Q: The target is a Bacillota protein annotated for 4-methyl-5-(β-hydroxyethyl)-thiazole monophosphate biosynthesis, possibly one domain of it, and the binder is a nanobody.

Target: MAKVLAFLADGLEDVEALAVIDLLRRARVETTTVSIKDDNLVTTSHGVMLHADKKFDEINFDEYDVLFLPGGGVGTENLFNCEKLKEKILEFDKAGKTLAAICAAPSVFGRMGLLKGKKATCYPGFEEQLLGATPTGERVVTDGNYITSKGMGTAIDLGLELIKVLVSEEKSEEIAKQVQYK

Starting nanobody: EVQLVESGGGLVKPGGSLRLSCAASGFTFSDYYMAWFRQAPGKEREFVSAILFGDLTYYADSVKGRFTISRDNAKNSLYLQMNSLRAEDTAVYYCAREDAGLGGVPPVFYGYWGQGTLVTVSS

Here is the predicted structure of the unmutated complex.
């Protein structure tokens, strides 16, 4: 069963993080929330305090198959400024592991040059930061091992796409009905 | 009408301090994320600091540890305490309101700007 790391930074978008985590856990996909701070307490862009399961240095990354980045403007900058995280993003990319991001956060992959030649999406206004990519403007885009999405209003779409990729289309449809999305 | 009016700029020696103020009117101040930007002569407008909901603050690397952003919602005012000033801090400083609800850093997400206040750091 695939295992997911969801990275939490101060200024992250509340719903983007929580909707994806909620959907993955309903699908029985092991999902660990990771603070990039030296503190498990993270404040969202809308002032909600979250307690991450683990801190960055507590993670054995070899056990995990998916790296997920929630959005938020400040949240995305804090993720991009975390050099340890970017090193692991490169390791996941080289290993062909799944890399997912939403809203402003696809620009982390884009600014690192990892989306060159790929289709991707992001929050409107960040397209120039998707260096070398084709920004499609779609709600969710899967291209190879990268899965990107537009923002808070598409967070459920992203969670369901991850379930489809990691478990099955049947499970994704089942969860969509259970949460009243369909 | 949304108005943002900066004050508190001036001439200061290296190592000195200044406190900038921004008086806001024409909107519910407490509902918005606020930021400071600056623009040196011949340069692009540069992000300095933002204050989001829940007292969450963010600073550009060049000012981290030296500048402190704060707000007083009762007075509809945004502040920037600038300590240990350097020559490279010389710029026009702008107060800005973030309209996108993103908690963003890029200036494209700021719909309203003040006219600016000049800070000059010189011997």
């Amino acid at each position: 069963m695939a295992k997911v790391l969801a990275f939490l930074a101060d200024g992250l978008e509340d719903v983007e993080a929580l909707a994806v985590i909620d959907l993955l856990r309903r699908a029985r996909v092991e999902t660990t929330t990771v603070s990039i701070k030296d503190d498990n307490l993270v404040t969202t862009s809308h002032g909600v305090m979250l307690h991450a399961d683990k801190k960055f240095d507590e993670i054995n990354f070899d056990e995990y198959d998916v790296l997920f980045l929630p959005g938020g403007g400040v949240g995305t900058e804090n993720l991009f400024n975390c050099e340890k995280l970017k090193e692991k993003i490169l390791e996941f990319d080289k290993a062909g592991k799944t890399l997912a991001a939403i809203c402003a956060a696809p620009s982390v992959f884009g600014r690192m040059g990892l989306l060159k030649g790929k289709k991707a999406t992001c929050y409107p206004g960040f397209e120039e930061q998707l260096l070398g990519a084709t920004p499609t403007g779609e709600r969710v885009v899967t291209d190879g091992n990268y899965i990107t999405s537009k923002g808070m209003g598409t967070a459920i779409d992203l969670g369901l796409e991850l379930i489809k990729v990691l478990v099955s289309e049947e499970k994704s449809e089942e969860i969509a009905k259970q949460v009243q999305y369909k | 009408e949304v108005q943002l009016v900066e004050s508190g700029g001036g001439l200061v020696k290296p190592g000195g301090s200044l406190r900038l103020s921004c008086a806001a009117s024409g909107f519910t101040f407490s509902d918005y994320y606020m930021a400071w930007f600056r623009q040196a002569p011949g340069k692009e407008r540069e992000f300095v600091s933002a204050i989001l909901f829940g007292d969450l603050t963010y600073y550009a690397d060049s000012v981290k540890g030296r500048f402190t952003i704060s707000r007083d919602n009762a007075k509809n005012s945004l502040y920037l305490q600038m300590n240990s000033l350097r020559a490279e801090d010389t710029a026009v400083y702008y107060c800005a309101r973030e309209d996108a609800g993103l908690g963003g850093v890029p200036p494209v997400f700021y719909g309203y700007w003040g006219q600016g206040t000049l800070v000059t750091v010189s011997s």

Where is the site?

A: It spans target loops around D10, S45, H46 and Y123 to F126, plus a helical stretch from G73 to N81. Numbering is sequential along each chain, not an antibody scheme. All structures and binding effects here are computed, not measured.

Q: Mutations go into the parent, the best nanobody so far. What about Y to N at position 33 and L to K at position 56?

A: In CDR1, Y33 hydrogen-bonds to the target's S45 backbone; in CDR2, L56 rests against target D10. Predicted affinity is much lower. No reliable pose emerges to show whether lysine pairs with that aspartate.

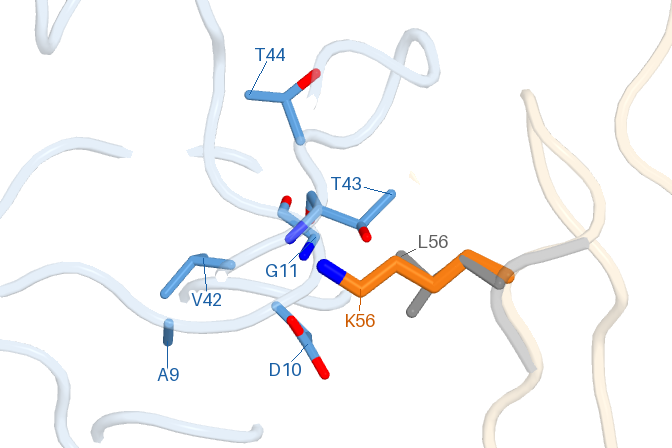
L to K at position 56, overlaid on the parent's pose near target D10 and T43, with the old side chain gray, the new orange and target residues blue. The close-ups each come from a single predicted structure, whose polar contacts are dashed; the description keeps to bonds found in a majority of the models.

Q: And Y to N at position 58, A to Y at 100, G to T at 101 and G to K at 103?

A: CDR2's Y58 contacts target V74, E77 and N78 and hydrogen-bonds to N81. In CDR3, A100 and G101 graze target Y123 and H46 respectively, while G103 shares a backbone hydrogen bond with target V74. The design badly underperforms in silico. Its placement is uncertain; losing the broad tyrosine ring may contribute.

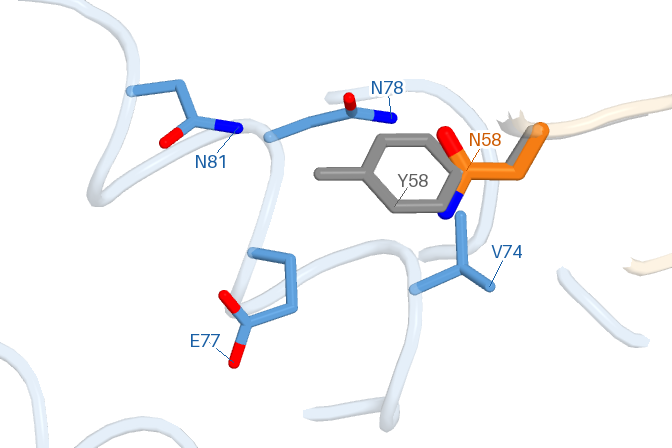
Y to N at position 58, overlaid on the parent's pose beside target V74, E77, N78 and N81.

Q: What does G to S at position 103 do alone?

A: Replacing the glycine bonded to target V74 is predicted to be harmful. No dependable pose results; perhaps this loop prefers glycine's flexibility.

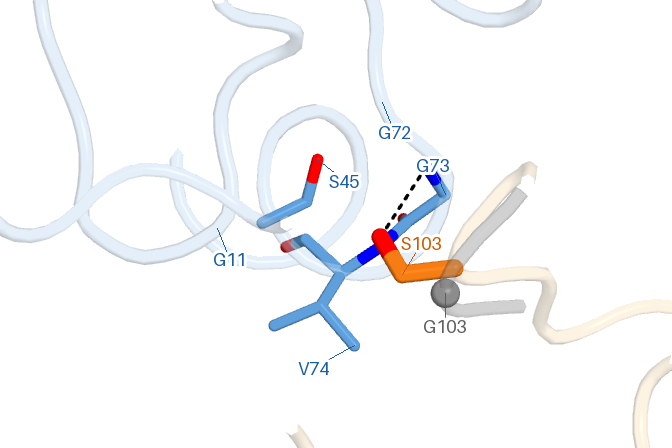
G to S at position 103, near target G73 and V74.

Q: How about Y to T at position 33, L to M at 52, G to H at 101 and G to W at 103?

A: CDR2's L52 lies against target S45 and V74; the others meet S45, H46 and V74. A much weaker binder is expected. The geometry is unresolved, though bulky replacements could crowd CDR3.

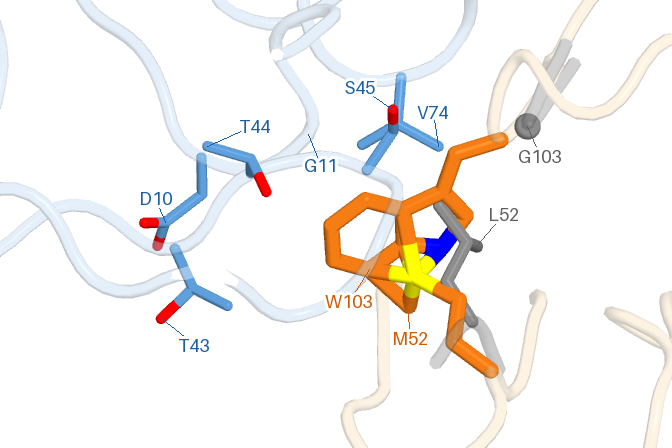
G to W at position 103 and L to M at 52, near target S45 and V74.

Q: L to Y at position 52 with Y to L at 58?

A: Both original residues touch target V74, and swapping them is predicted to be very harmful. No convincing complex forms, suggesting that shape matters here beyond hydrophobicity.

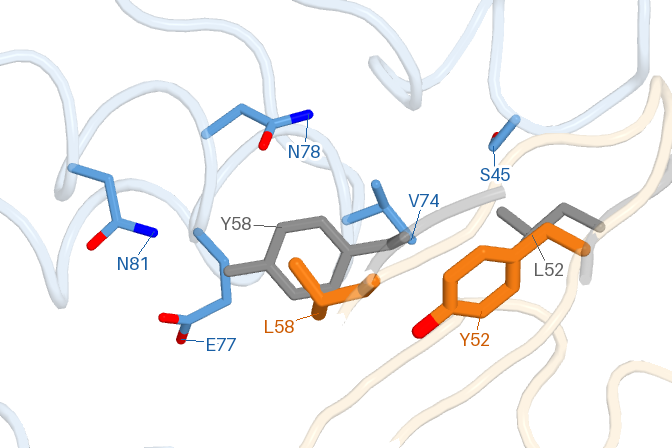
Y to L at position 58 and L to Y at 52, near target S45, V74 and N81.

Q: What of L to H at position 56 and L to T at 102?

A: L56 meets target D10. L102 nestles against target G73, Y123 and F126, with a backbone hydrogen bond to G73. Predicted affinity is far lower. The pose is uncertain, but short, polar threonine probably covers those rings poorly.

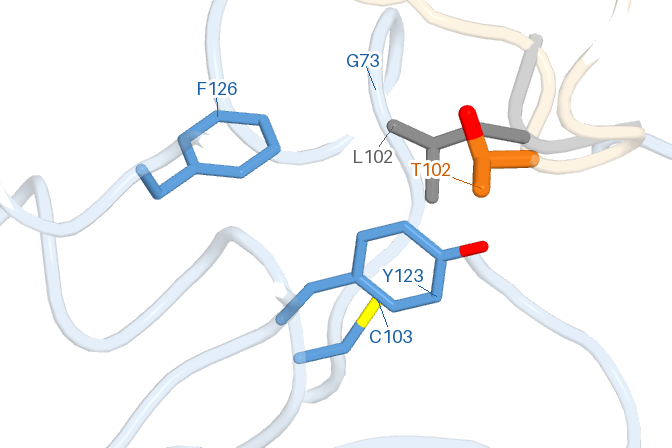
L to T at position 102, near target G73, Y123 and F126.

Q: Y to L at position 33 and L to A at 56?

A: With these contacts to target S45 and D10 altered, the design strongly underperforms in silico. It lacks a trustworthy pose. Leucine has no hydroxyl and alanine offers little surface, so either could be responsible.

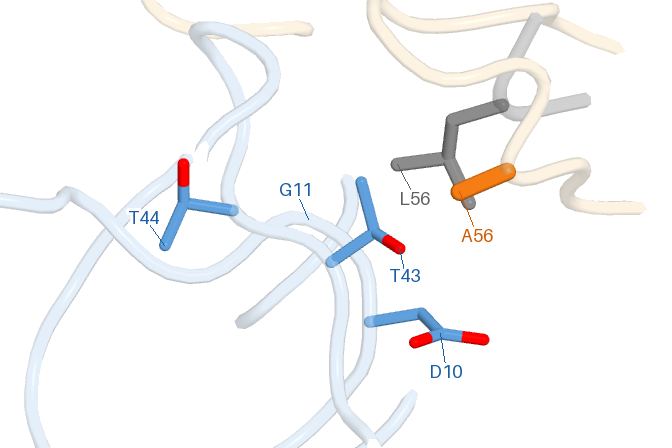
L to A at position 56, near target D10 and T43.

Q: Take Y to S at position 33, A to M at 100, G to T at 103 and G to S at 104.

A: Y33 and G103 bond to target S45 and V74; A100 and G104 brush target Y123 and G73. The combination is predicted to be harmless, without gain. T103 keeps the backbone bond, M100 adds one to target Y123, and S104 settles against G73. These may offset S33 losing steady contact and L102 losing its G73 bond. In this context, neither Y33 nor G103 is indispensable.

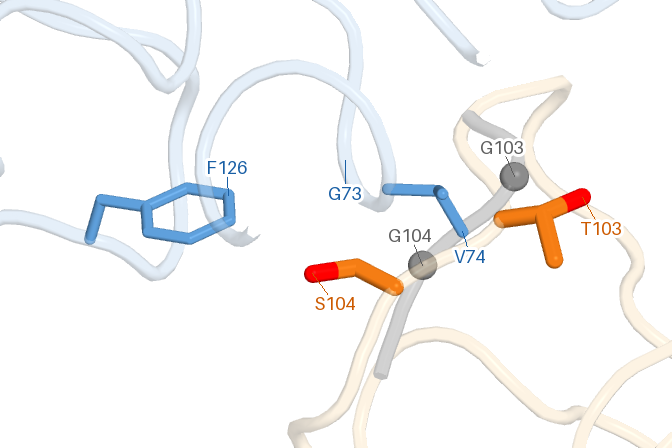
G to T at position 103 and G to S at 104, near target G73, V74 and F126.

Q: And Y to L at position 33, L to S at 56, G to I at 103 and P to D at 106?

A: CDR3's P106 leans on target F126; the others meet S45, D10 and V74. This is expected to be a far weaker binder. No clear pose emerges, and charge beside an aromatic ring is only one possible cause.

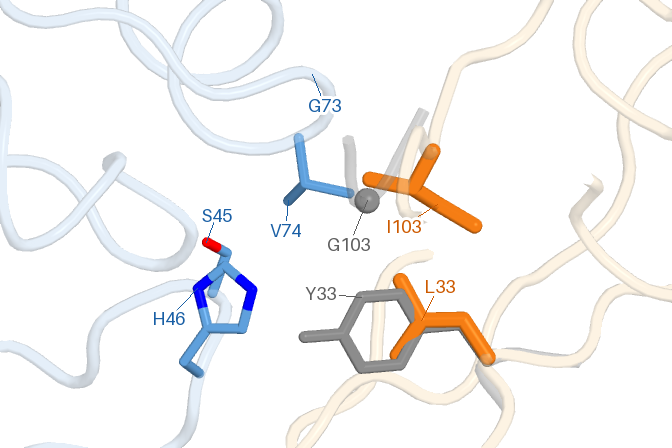
G to I at position 103 and Y to L at 33, overlaid on the parent's pose near target S45 and V74.

Q: P to F at position 106 by itself?

A: Replacing the proline against target F126 leaves predicted affinity about level. Phenylalanine touches both F126 and Q129, so there seems to be room for a larger nonpolar group.

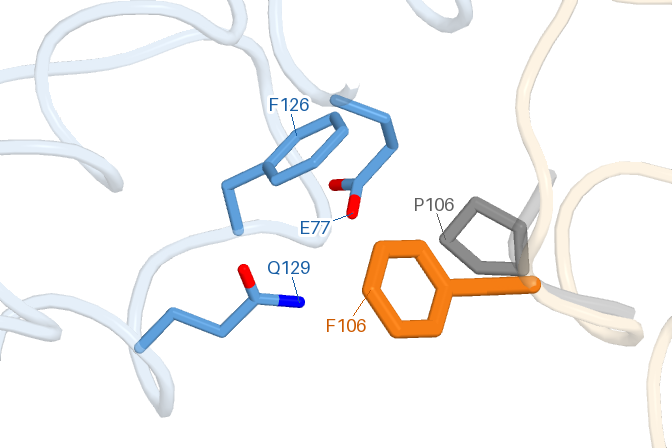
P to F at position 106, near target F126 and Q129.

Q: What if that mutation accompanies L to H at position 52, G to S at 103 and F to V at 109?

A: CDR3's F109 covers target Y123, G125 and F126; the other positions meet S45, V74 and F126. The set is predicted to be very harmful. Its pose is unreliable. Valine may cover too little of the aromatic patch, though S103 is already unfavorable alone.

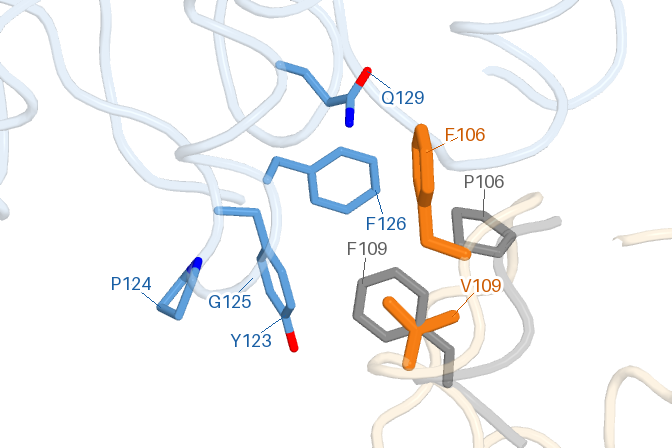
F to V at position 109 and P to F at 106, near target Y123, G125 and F126.

Q: G to S at position 54?

A: This CDR2 glycine only skims target G47, and predicted affinity is essentially unchanged. Serine stays equally peripheral, which may explain why, although binder G101 gains a backbone hydrogen bond to target H46.

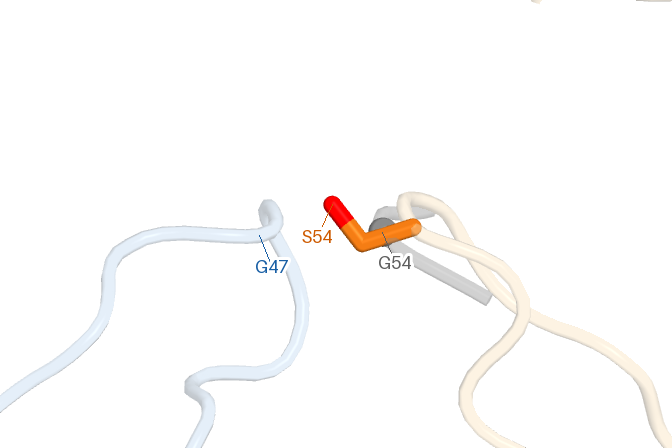
G to S at position 54, near target G47.

Q: How do V to T at position 105 and P to Y at 106 fare?

A: These CDR3 residues sit against target E77 and F126 respectively. The pair underperforms heavily in silico, with no credible pose. Since phenylalanine is tolerated at 106, the added hydroxyls may be the problem.

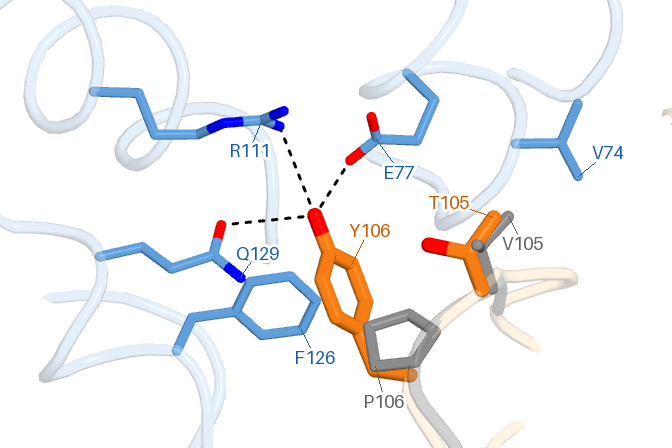
P to Y at position 106 and V to T at 105, near target E77 and F126.

Q: Y to G at position 33, G to R at 54, L to Y at 102 and G to E at 103?

A: G54 skims target G47, and the others hydrogen-bond to target S45, G73 and V74. Predicted affinity is much lower. Without a reliable pose, these drastic changes cannot be disentangled.

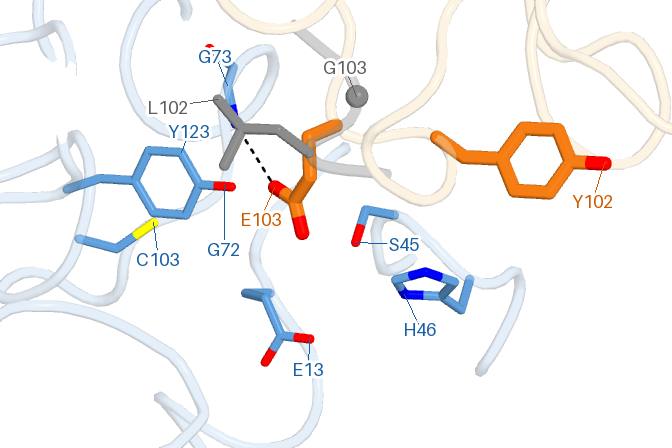
G to E at position 103 and L to Y at 102, near target H46, G73 and Y123.

Q: G to S at position 104 with P to L at 106?

A: G104 brushes target G73, and P106 contacts target F126. The pair is predicted to be helpful and becomes the parent. S104 lightly touches both target residues, while L106 stays against F126. Leucine may fit the ring better, or serine may steady the loop; neither is isolated.

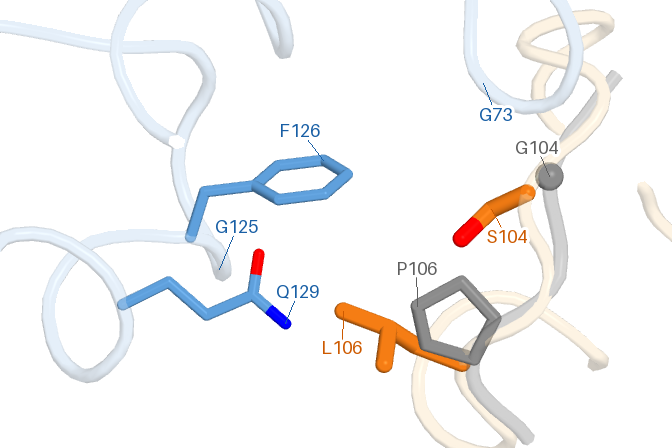
P to L at position 106 and G to S at 104, near target G73 and F126.

Q: L to M at position 102?

A: L102 bonds to target G73 and lies against Y123 and F126. The mutation is predicted to be harmless but no better, so leucine stays. Methionine keeps those contacts and reaches target C103, apparently an equivalent hydrophobic filler.

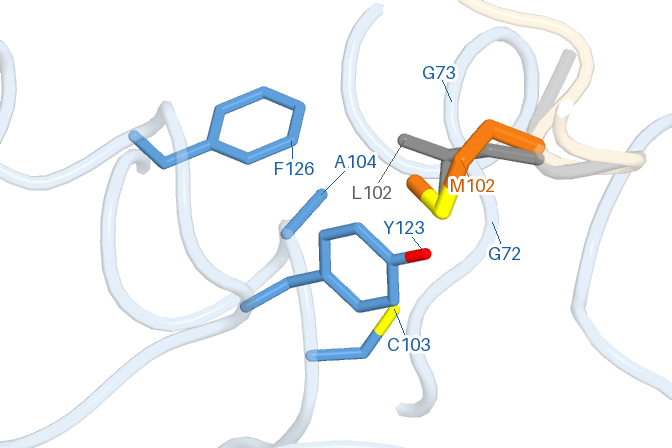
L to M at position 102, near target C103, Y123 and F126.

Q: F to Q at position 53?

A: CDR2's F53 rests on target H46. This design outperforms the parent in silico and replaces it. Glutamine keeps that contact, and binder Y33 gains a hydrogen bond to H46, so the benefit may be indirect.

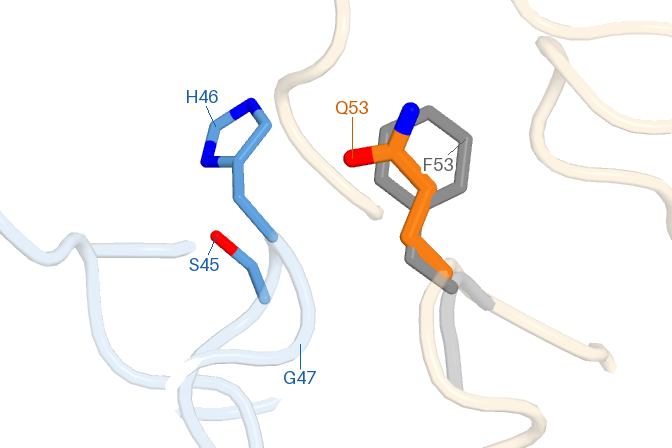
F to Q at position 53, near target S45, H46 and G47.

Q: And F to V at position 29, Q to F at 53, A to V at 100 and V to K at 108?

A: Q53 contacts target H46 and A100 grazes target Y123; CDR1's F29 and CDR3's V108 have no lasting target contact. Predicted affinity is higher, and all four are kept. K108 lies against target G125 and hydrogen-bonds to its backbone, while binder L56 gains contact with target T43. V29, F53 and V100 engage much as their predecessors do. Lysine is a plausible contributor, but no design isolates it.

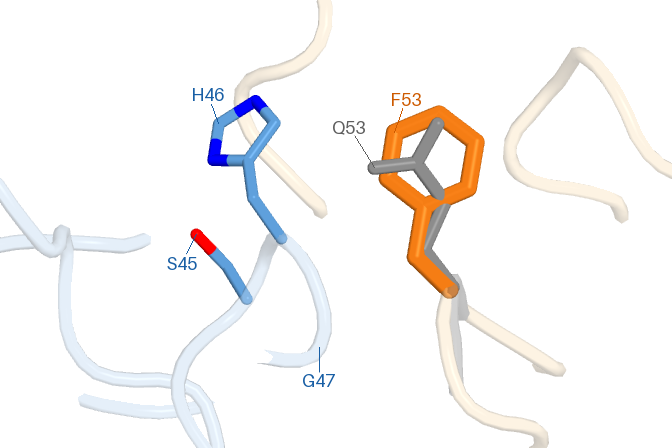
Q to F at position 53, near target S45, H46 and G47.

Q: Which design is best overall?

A: That one, expected to be a far stronger binder than the start, with a confidently modelled interface. It carries V29, V100, S104, L106 and K108, with F53 restored.

Final nanobody: EVQLVESGGGLVKPGGSLRLSCAASGFTVSDYYMAWFRQAPGKEREFVSAILFGDLTYYADSVKGRFTISRDNAKNSLYLQMNSLRAEDTAVYYCAREDVGLGSVLPKFYGYWGQGTLVTVSS

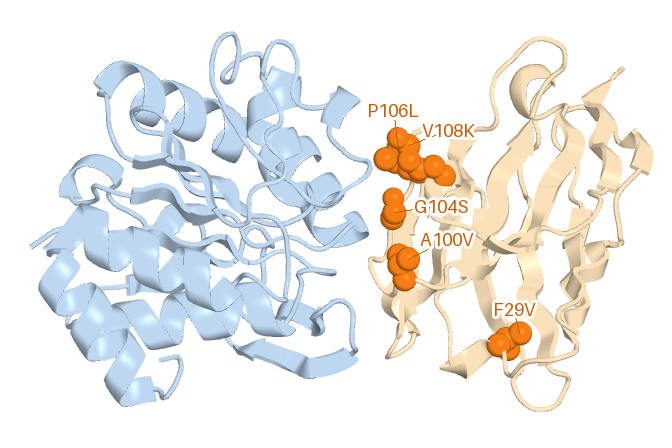
The final complex, with the target pale blue, the binder pale orange and side chains differing from the start as orange spheres.

Q: What does this target want from a binder?

A: The predictions favor hydrophobic cover for target Y123 and F126: leucine or methionine at binder position 102, phenylalanine at 109, and a nonpolar residue at 106, best seen as leucine alongside S104. Binder positions 102 and 103 hold target G73 and V74 through backbone bonds, and K108 can add a bond to the backbone of target G125.

Against the helix, they favor keeping the binder's aromatic Y58 and aliphatic L52 and V105. Binder Y33 and L56 engage target S45 and D10, and either phenylalanine or glutamine at 53 can meet target H46.

They disfavor swapping residues 52 and 58, adding polarity at 105 and 106 together, and most combined replacements of core contacts. Glycine is the safest choice at 103, although threonine is tolerated alongside other mutations.